The starting design was a 118-residue nanobody against a spore coat protein from Eubacteriales, possibly a single domain of it.

Target sequence: MDHYLSNPEIPMGLGMALAQNVSAMERFAAMSEQEQQQIVSLTHSIESKSGMRDFVNQIAHGNYPKFQ

Starting nanobody: QVQLQESGGGLVQAGGSLRLSCAASGTISYILATGWYRQAPGKERELVAGISRSDSADYADSVKSRFTISRDNAKNTVYLQMNSLKPEDTAVYYCAAFAYFGKFGLYWGQGTQVTVSS

Computed backbone of the complex, before any changes:
Amino acid sequence: MDHYLSNPEIPMGLGMALAQNVSAMERFAAMSEQEQQQIVSLTHSIESKSGMRDFVNQIAHGNYPKFQ
Amino acid sequence: QVQLQESGGGLVQAGGSLRLSCAASGTISYILATGWYRQAPGKERELVAGISRSDSADYADSVKSRFTISRDNAKNTVYLQMNSLKPEDTAVYYCAAFAYFGKFGLYWGQGTQVTVSS
């Protein structure tokens, strides 16, 4: 099933989870390009819907790792 | 920049129908997806339906089979056809556009009120 946020640079699982969590979606959109790319790269190893939902919930609360 | 204007809200009896419109202007070629969200008093804004650039649609479980999202590219407008309306569908409905230009961005309309009376 396609997701309305589908994009070659966003994994489908991340897009689905962001669409369901407005606070996370707004925070993600406010991030810099580099921060967004880091978030996307961190999700490549998340293989479950519940893991992705938990990760996106951390974004909604500002609790996410940052790389420099 | 993307600007979004919603229209089509109003008061309707339970079981009735409404069609919402979301007209986009500005740098619209960068829009990847458009979605309808709603927020009832005291509740968080939630996804209702979304449509991608490739016409793939997704729906919240609570509105499946009753609501249909569609797009008219000639008018740069996304529609939400709402049938079999229930009082619990009462909310402010917001259009959102997710766009990519070097980074992902999110744009909101001002909202349109939908009130479904029993």

Structures and effects on binding alike were a model's estimates, and none was measured. Numbering is sequential along each chain, without an antibody scheme.

In the binder's CDR3, F104 lay against target N7, E9, I10, F28 and Q36, F98 met target L5, I10 and F28, and K103 hydrogen-bonded to the target backbone at A29 and M31. Framework Y37 and W108 covered target V22 and M25, while binder A33, Y37, L47 and S52 surrounded target Y4.

## Step 1: S54D/F104V

Binder S54 in CDR2 had no stable contact, whereas F104 spanned target I10, F28 and their neighbors. S54D/F104V appeared detrimental to predicted binding. V104 kept the backbone hydrogen bond to target Q36 but packed only against I10, suggesting that valine was too small to replace the ring.

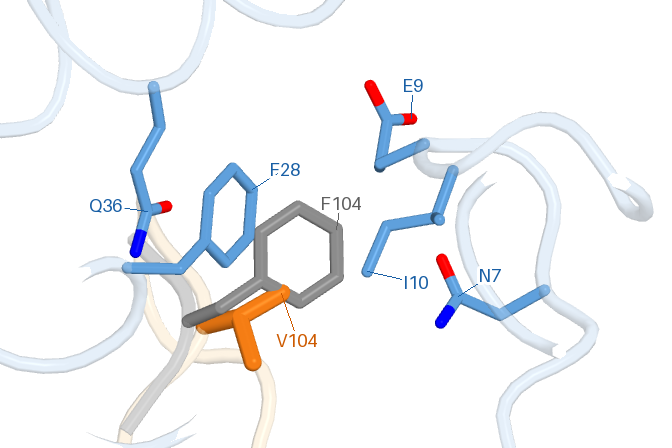
F104V, with the old side chain gray, the new one orange, and target N7, E9, I10, F28 and Q36 blue. Throughout, dashed lines are the polar contacts of just the one model drawn; the description keeps to bonds found in a majority of the models.

## Step 2: L32Y/K103Q

Binder L32 in CDR1 touched target N7, and K103 held the backbone of target A29 and M31. L32Y/K103Q likely made the modeled binder much looser than the baseline. No reliable pose emerged, so lost lysine bonds and added tyrosine bulk both remained possible causes.

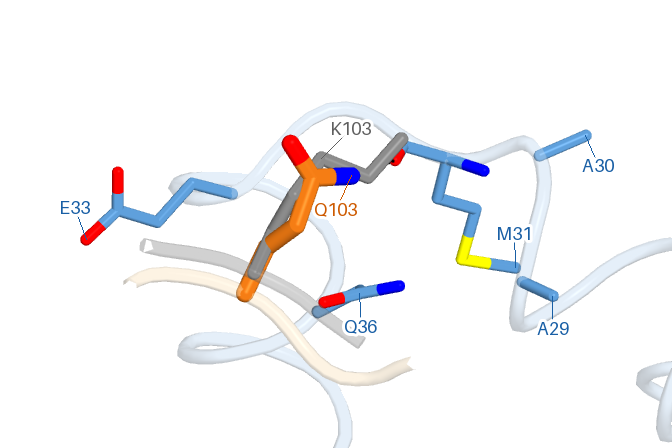
K103Q beside target A29, M31, E33 and Q36.

## Step 3: A57I/G105Y

Binder A57 in CDR2 grazed target D2, and G105 in CDR3 grazed target A29. With A57I/G105Y applied, predicted binding was enhanced, and this design became the baseline. I57 had no stable contact and Y105 only brushed target A29, so the contacts did not explain the gain. Replacing glycine may have stiffened CDR3.

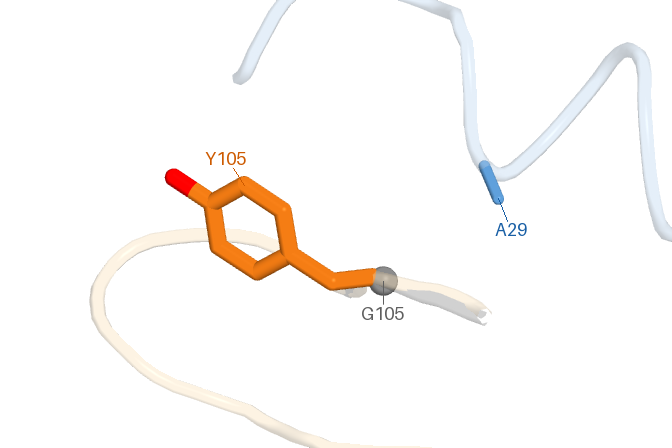
G105Y beside target A29.

## Step 4: D58L/F98V/K103S

Binder D58 in CDR2 hydrogen-bonded to target H3, F98 met target L5, I10 and F28, and K103 held the target backbone. What was modeled here was D58L/F98V/K103S, and it appeared to impair binding severely. The complex could not be placed with confidence, perhaps because polar anchors and hydrophobic bulk were removed together.

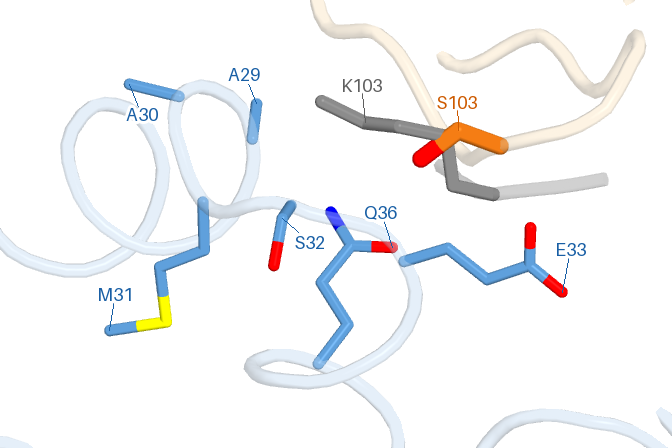
K103S laid onto the earlier design's pose, near target A29, M31 and E33.

## Step 5: G50E/S52D/K103N

In the binder's CDR2, G50 grazed target Y4 and S52 rested against it, while K103 in CDR3 bonded to target A29 and M31. Introducing G50E/S52D/K103N was predicted to lower binding sharply. No dependable pose resulted. Burying acids beside an aromatic ring could have been costly, as could shortening the lysine.

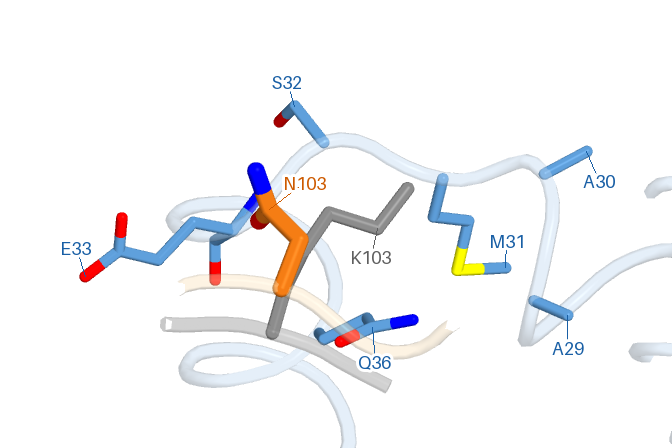
K103N laid onto the earlier design's pose, near target A29, M31 and E33.

## Step 6: F98R/F104L

Both binder phenylalanines lay against target I10 and F28. F98R/F104L appeared highly detrimental to modeled binding. The pose was uncertain, but a charged arginine was plausibly a poor match for this hydrophobic patch, especially with the neighboring ring also gone.

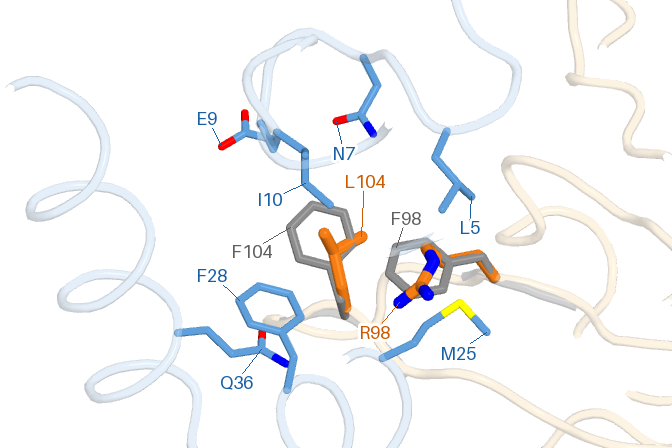
F98R/F104L laid onto the earlier design's pose, near target L5, I10, M25 and F28.

## Step 7: S52Q/G102D

Binder S52 touched target Y4, and G102 in CDR3 skimmed target E33. S52Q/G102D likely made the modeled binder neither tighter nor looser, and the baseline stood. Q52 had no stable contact, and D102 sat near the like charge of target E33. New contacts, from binder Y100 to target P8 and binder K103 to target S32, may have compensated.

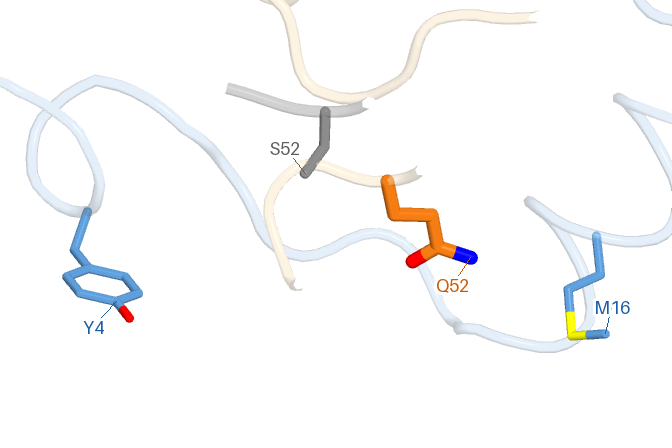
S52Q beside target Y4 and M16.

## Step 8: G35S/K103R

Binder G35 in CDR1 grazed target Y4, while K103 bonded to target A29 and M31 and lay along E33 and Q36. With G35S/K103R applied, predicted binding was reduced. R103 kept the lysine's contacts and S35 made no lasting ones, leaving the loss unexplained.

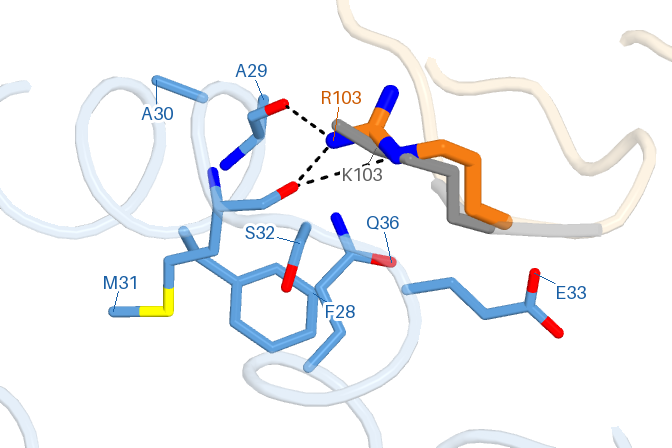
K103R beside target A29, M31, E33 and Q36.

## Step 9: S56F/F104W

Binder S56 in CDR2 skimmed target D2, H3 and Y4, and F104 covered the patch around target I10 and F28. The model of S56F/F104W appeared to leave binding unaffected, and the pair was not kept. F56 rested on target D2. W104 retained the phenylalanine's contacts except target N7, suggesting that another large aromatic could serve here.

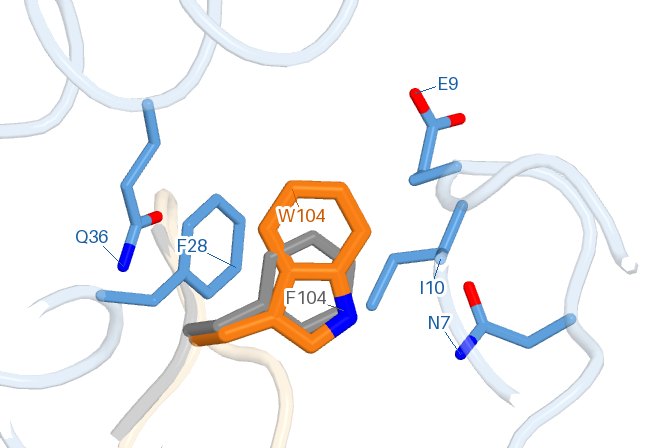
F104W among target N7, E9, I10, F28 and Q36.

## Step 10: G50Y/K103N

Binder G50 scarcely reached target Y4, and K103 held target A29 and M31. Introducing G50Y/K103N was predicted to lower binding greatly. The pose shifted, with Y50 against target M16 and A19 and N103 bonded to the backbone of target E33. Binder A33, F98 and F104 lost target Y4, L5 and E9, respectively. The tyrosine may have displaced the target, and asparagine probably lacked lysine's reach.

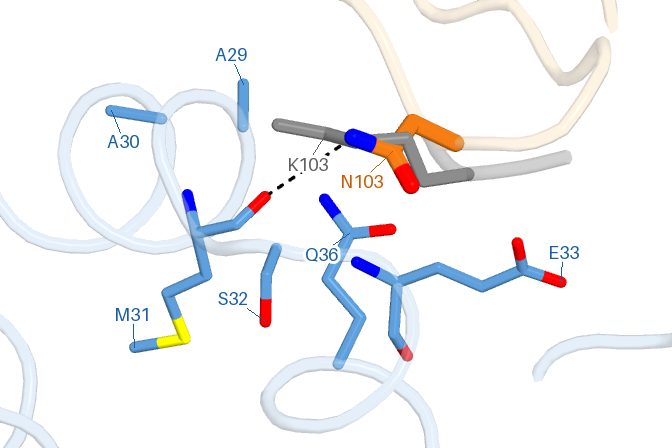
K103N beside target A29, M31, E33 and Q36.

## Step 11: G102N/Y105S

Binder G102 and Y105 only brushed target E33 and A29, respectively. G102N/Y105S likely made the modeled binder looser than the baseline. Both new residues stayed marginal, while binder F98 lost target F28. An indirect effect on the shape of CDR3 was one possible cause.

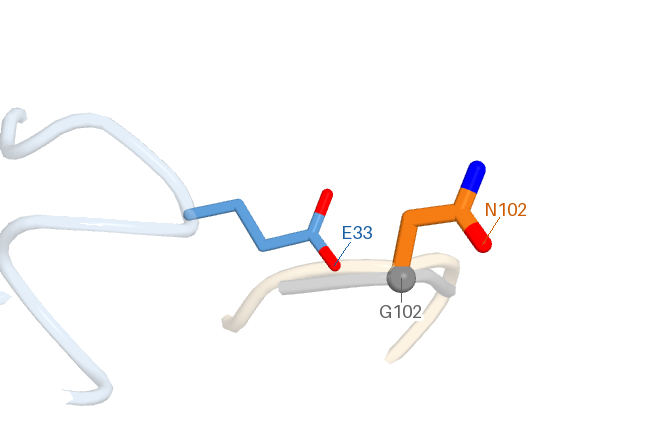
G102N beside target E33.

## Step 12: S54D/F104I

Binder S54 had no regular partner, while F104 spanned target N7, E9, I10, F28 and Q36. With S54D/F104I applied, computed binding was reduced. D54 found no partner either. I104 kept its backbone bond but packed only against target I10 and F28, both of which binder F98 lost. As with valine, the smaller side chain seemed to fill the site less well.

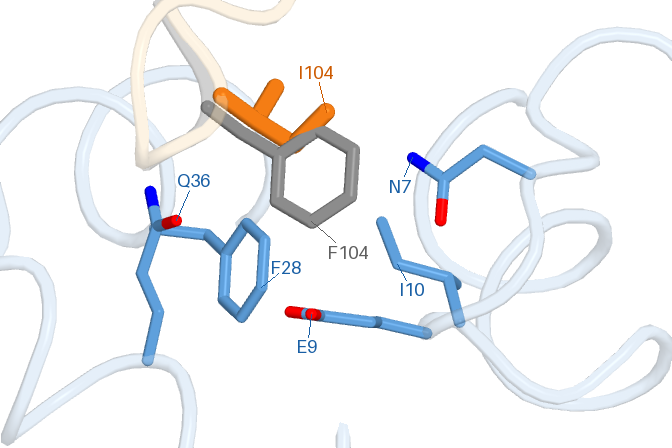
F104I among target N7, E9, I10, F28 and Q36.

## Step 13: D58Q/K103F

Binder D58 hydrogen-bonded to target H3, and K103 to target A29 and M31. What was modeled here was D58Q/K103F, and it appeared to impair binding heavily. There was no trustworthy pose. A phenylalanine side chain cannot donate lysine's hydrogen bonds, although D58Q may also have contributed.

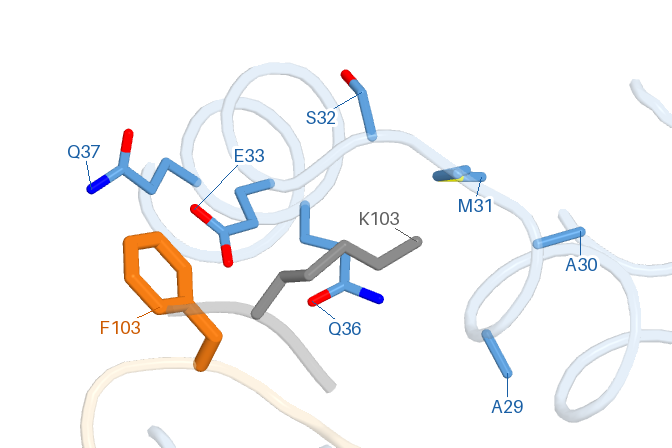
K103F laid onto the earlier design's pose, near target A29, M31, E33 and Q36.

## Step 14: L32I/I51V

In the baseline, binder L32 only grazed target N7, and I51 in CDR2 grazed target Y4. Introducing L32I/I51V was predicted to leave binding intact, and the baseline stayed. Both light contacts persisted, though binder F98 lost target F28. These peripheral positions apparently tolerated conservative substitutions.

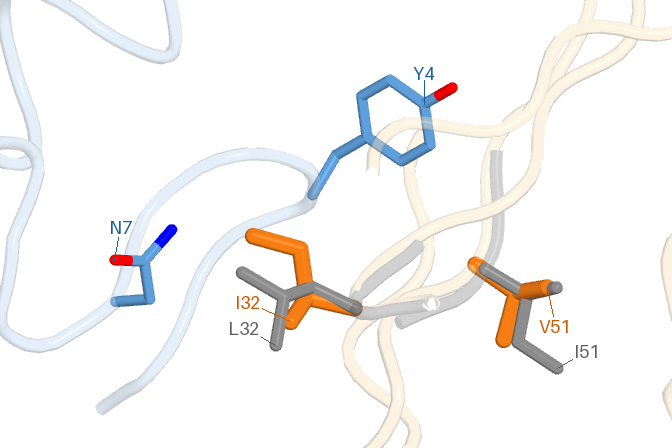
L32I/I51V beside target Y4 and N7.

## Step 15: R53S/S54D/F98L

Binder R53 and S54 in CDR2 had no stable contacts, and F98 lay against target L5, I10 and F28. R53S/S54D/F98L appeared beneficial to predicted binding and was carried into the baseline.

The pose shifted. L98 met target L18, while D54 rested on target M12 and hydrogen-bonded to the backbone of G13. Binder L32 and A33 gained target G15, and binder L47 gained target Q20. In exchange, binder A33 left target Y4, F104 left target E9, and W108 lost its bond to target E26. D54 had found no partner in steps 1 and 12, so its role probably depended on the new seating, which the smaller leucine or the removal of arginine may have allowed.

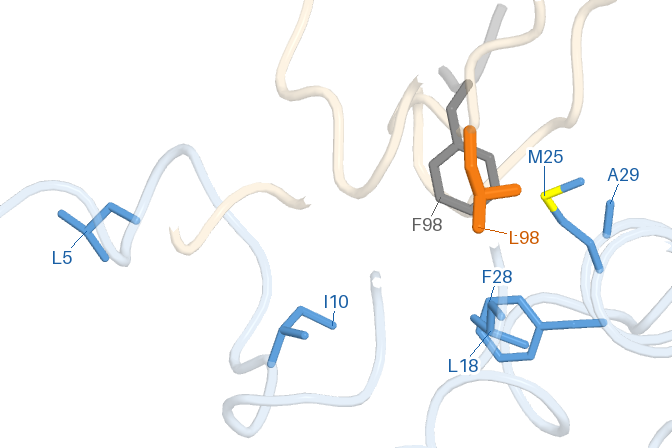
F98L among target L5, I10, L18, M25 and F28.

## Step 16: D58V/F104V

Binder D58 now touched target M16 and hydrogen-bonded to Q20, and F104 covered target I10 and F28. D58V/F104V likely made the modeled binder looser than the new baseline. V58 touched both partners without the hydrogen bond, V104 lost target I10, and binder D54 lost its bond to target G13. Valine again seemed too small at 104.

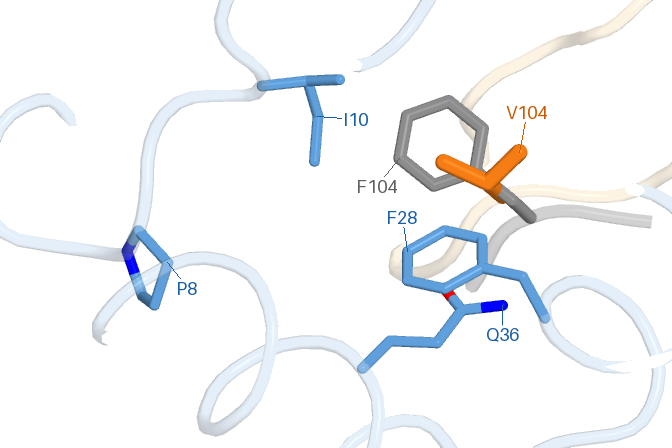
F104V among target P8, I10, F28 and Q36.

## Step 17: A33V/D58V

Binder A33 in CDR1 rested on target G15, and D58 engaged target M16 and Q20. With A33V/D58V applied, predicted binding was maintained, and the baseline was unchanged. V33 reached target A19 as well as G15, and V58 packed as in step 16. This pointed to F104V as the likelier cause of that step's loss, unless A33V offset a cost here.

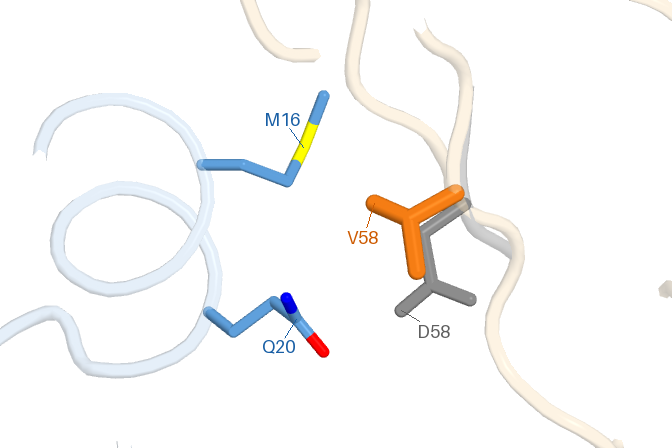
D58V beside target M16 and Q20.

## Step 18: S56D/I57T/F104I

Binder S56 and I57 skimmed target M16, while F104 lay on target I10 and F28. The model of S56D/I57T/F104I appeared to show impaired binding. D56 formed a salt bridge with target K49, T57 stayed marginal, and I104 kept the ring's partners. However, binder L32 lost target G15 and D54 lost its bond to target G13, which may have outweighed the new bridge.

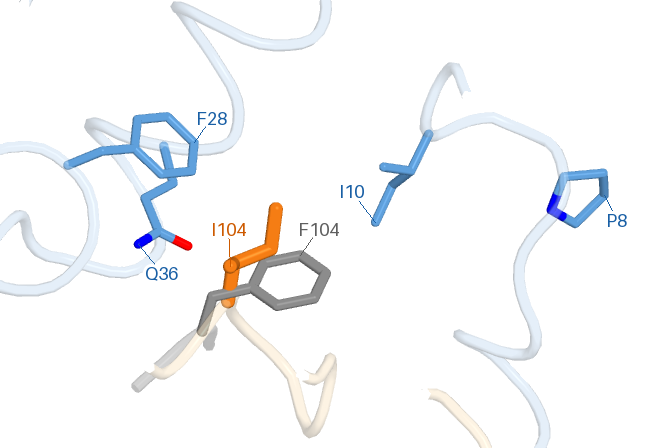
F104I among target P8, I10, F28 and Q36.

## Step 19: D54W/Y100W/L106W

Binder D54 engaged target M12 and G13. In CDR3, Y100 grazed target S6, and L106 lay on target M25 and E26. Introducing D54W/Y100W/L106W was predicted to lower binding steeply. No credible pose was found, possibly because the tryptophans crowded the interface.

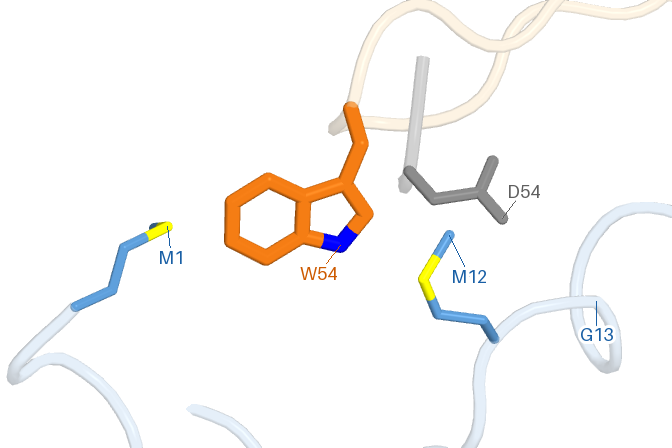
D54W laid onto the earlier design's pose, near target M1, M12 and G13.

## The final design

The best design came from step 15 and carried R53S/S54D/A57I/F98L/G105Y. It was predicted to bind far better than the start, with a confidently modeled interface.

Final nanobody: QVQLQESGGGLVQAGGSLRLSCAASGTISYILATGWYRQAPGKERELVAGISSDDSIDYADSVKSRFTISRDNAKNTVYLQMNSLKPEDTAVYYCAALAYFGKFYLYWGQGTQVTVSS

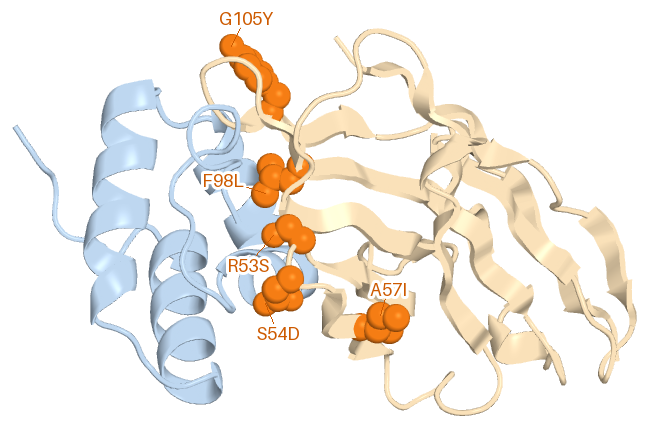
The whole final complex, with the target pale blue, the binder pale orange, and side chains that differ from the start as orange spheres.

## What the predictions favored

The predictions favored lysine at binder position 103, reaching the backbone of target A29 and M31, and a large aromatic at 104, covering target I10 and F28. Every design that replaced K103 fared worse, with the arginine variant losing least. Tryptophan was tolerated at 104, whereas designs with valine, isoleucine or leucine all lost ground. These substitutions always came with others, so the evidence lay in their repetition.

The preferred pose placed leucine at binder 98 against target L18, and aspartate at 54 against target M12 and G13. Binder L32 and A33 met target G15, and S52 met target M16. Binder D58 engaged target M16 and Q20, though valine was tolerated there alongside A33V. The large hydrophobic side chains of binder Y37, L106 and W108 covered the helical surface around target V22 and M25.

The predictions disfavored combinations that put a bulky or acidic residue at binder 50, arginine or valine at 98, or tryptophans at 54, 100 and 106 together. They also favored keeping binder I57 and Y105, although both hardly touched the target.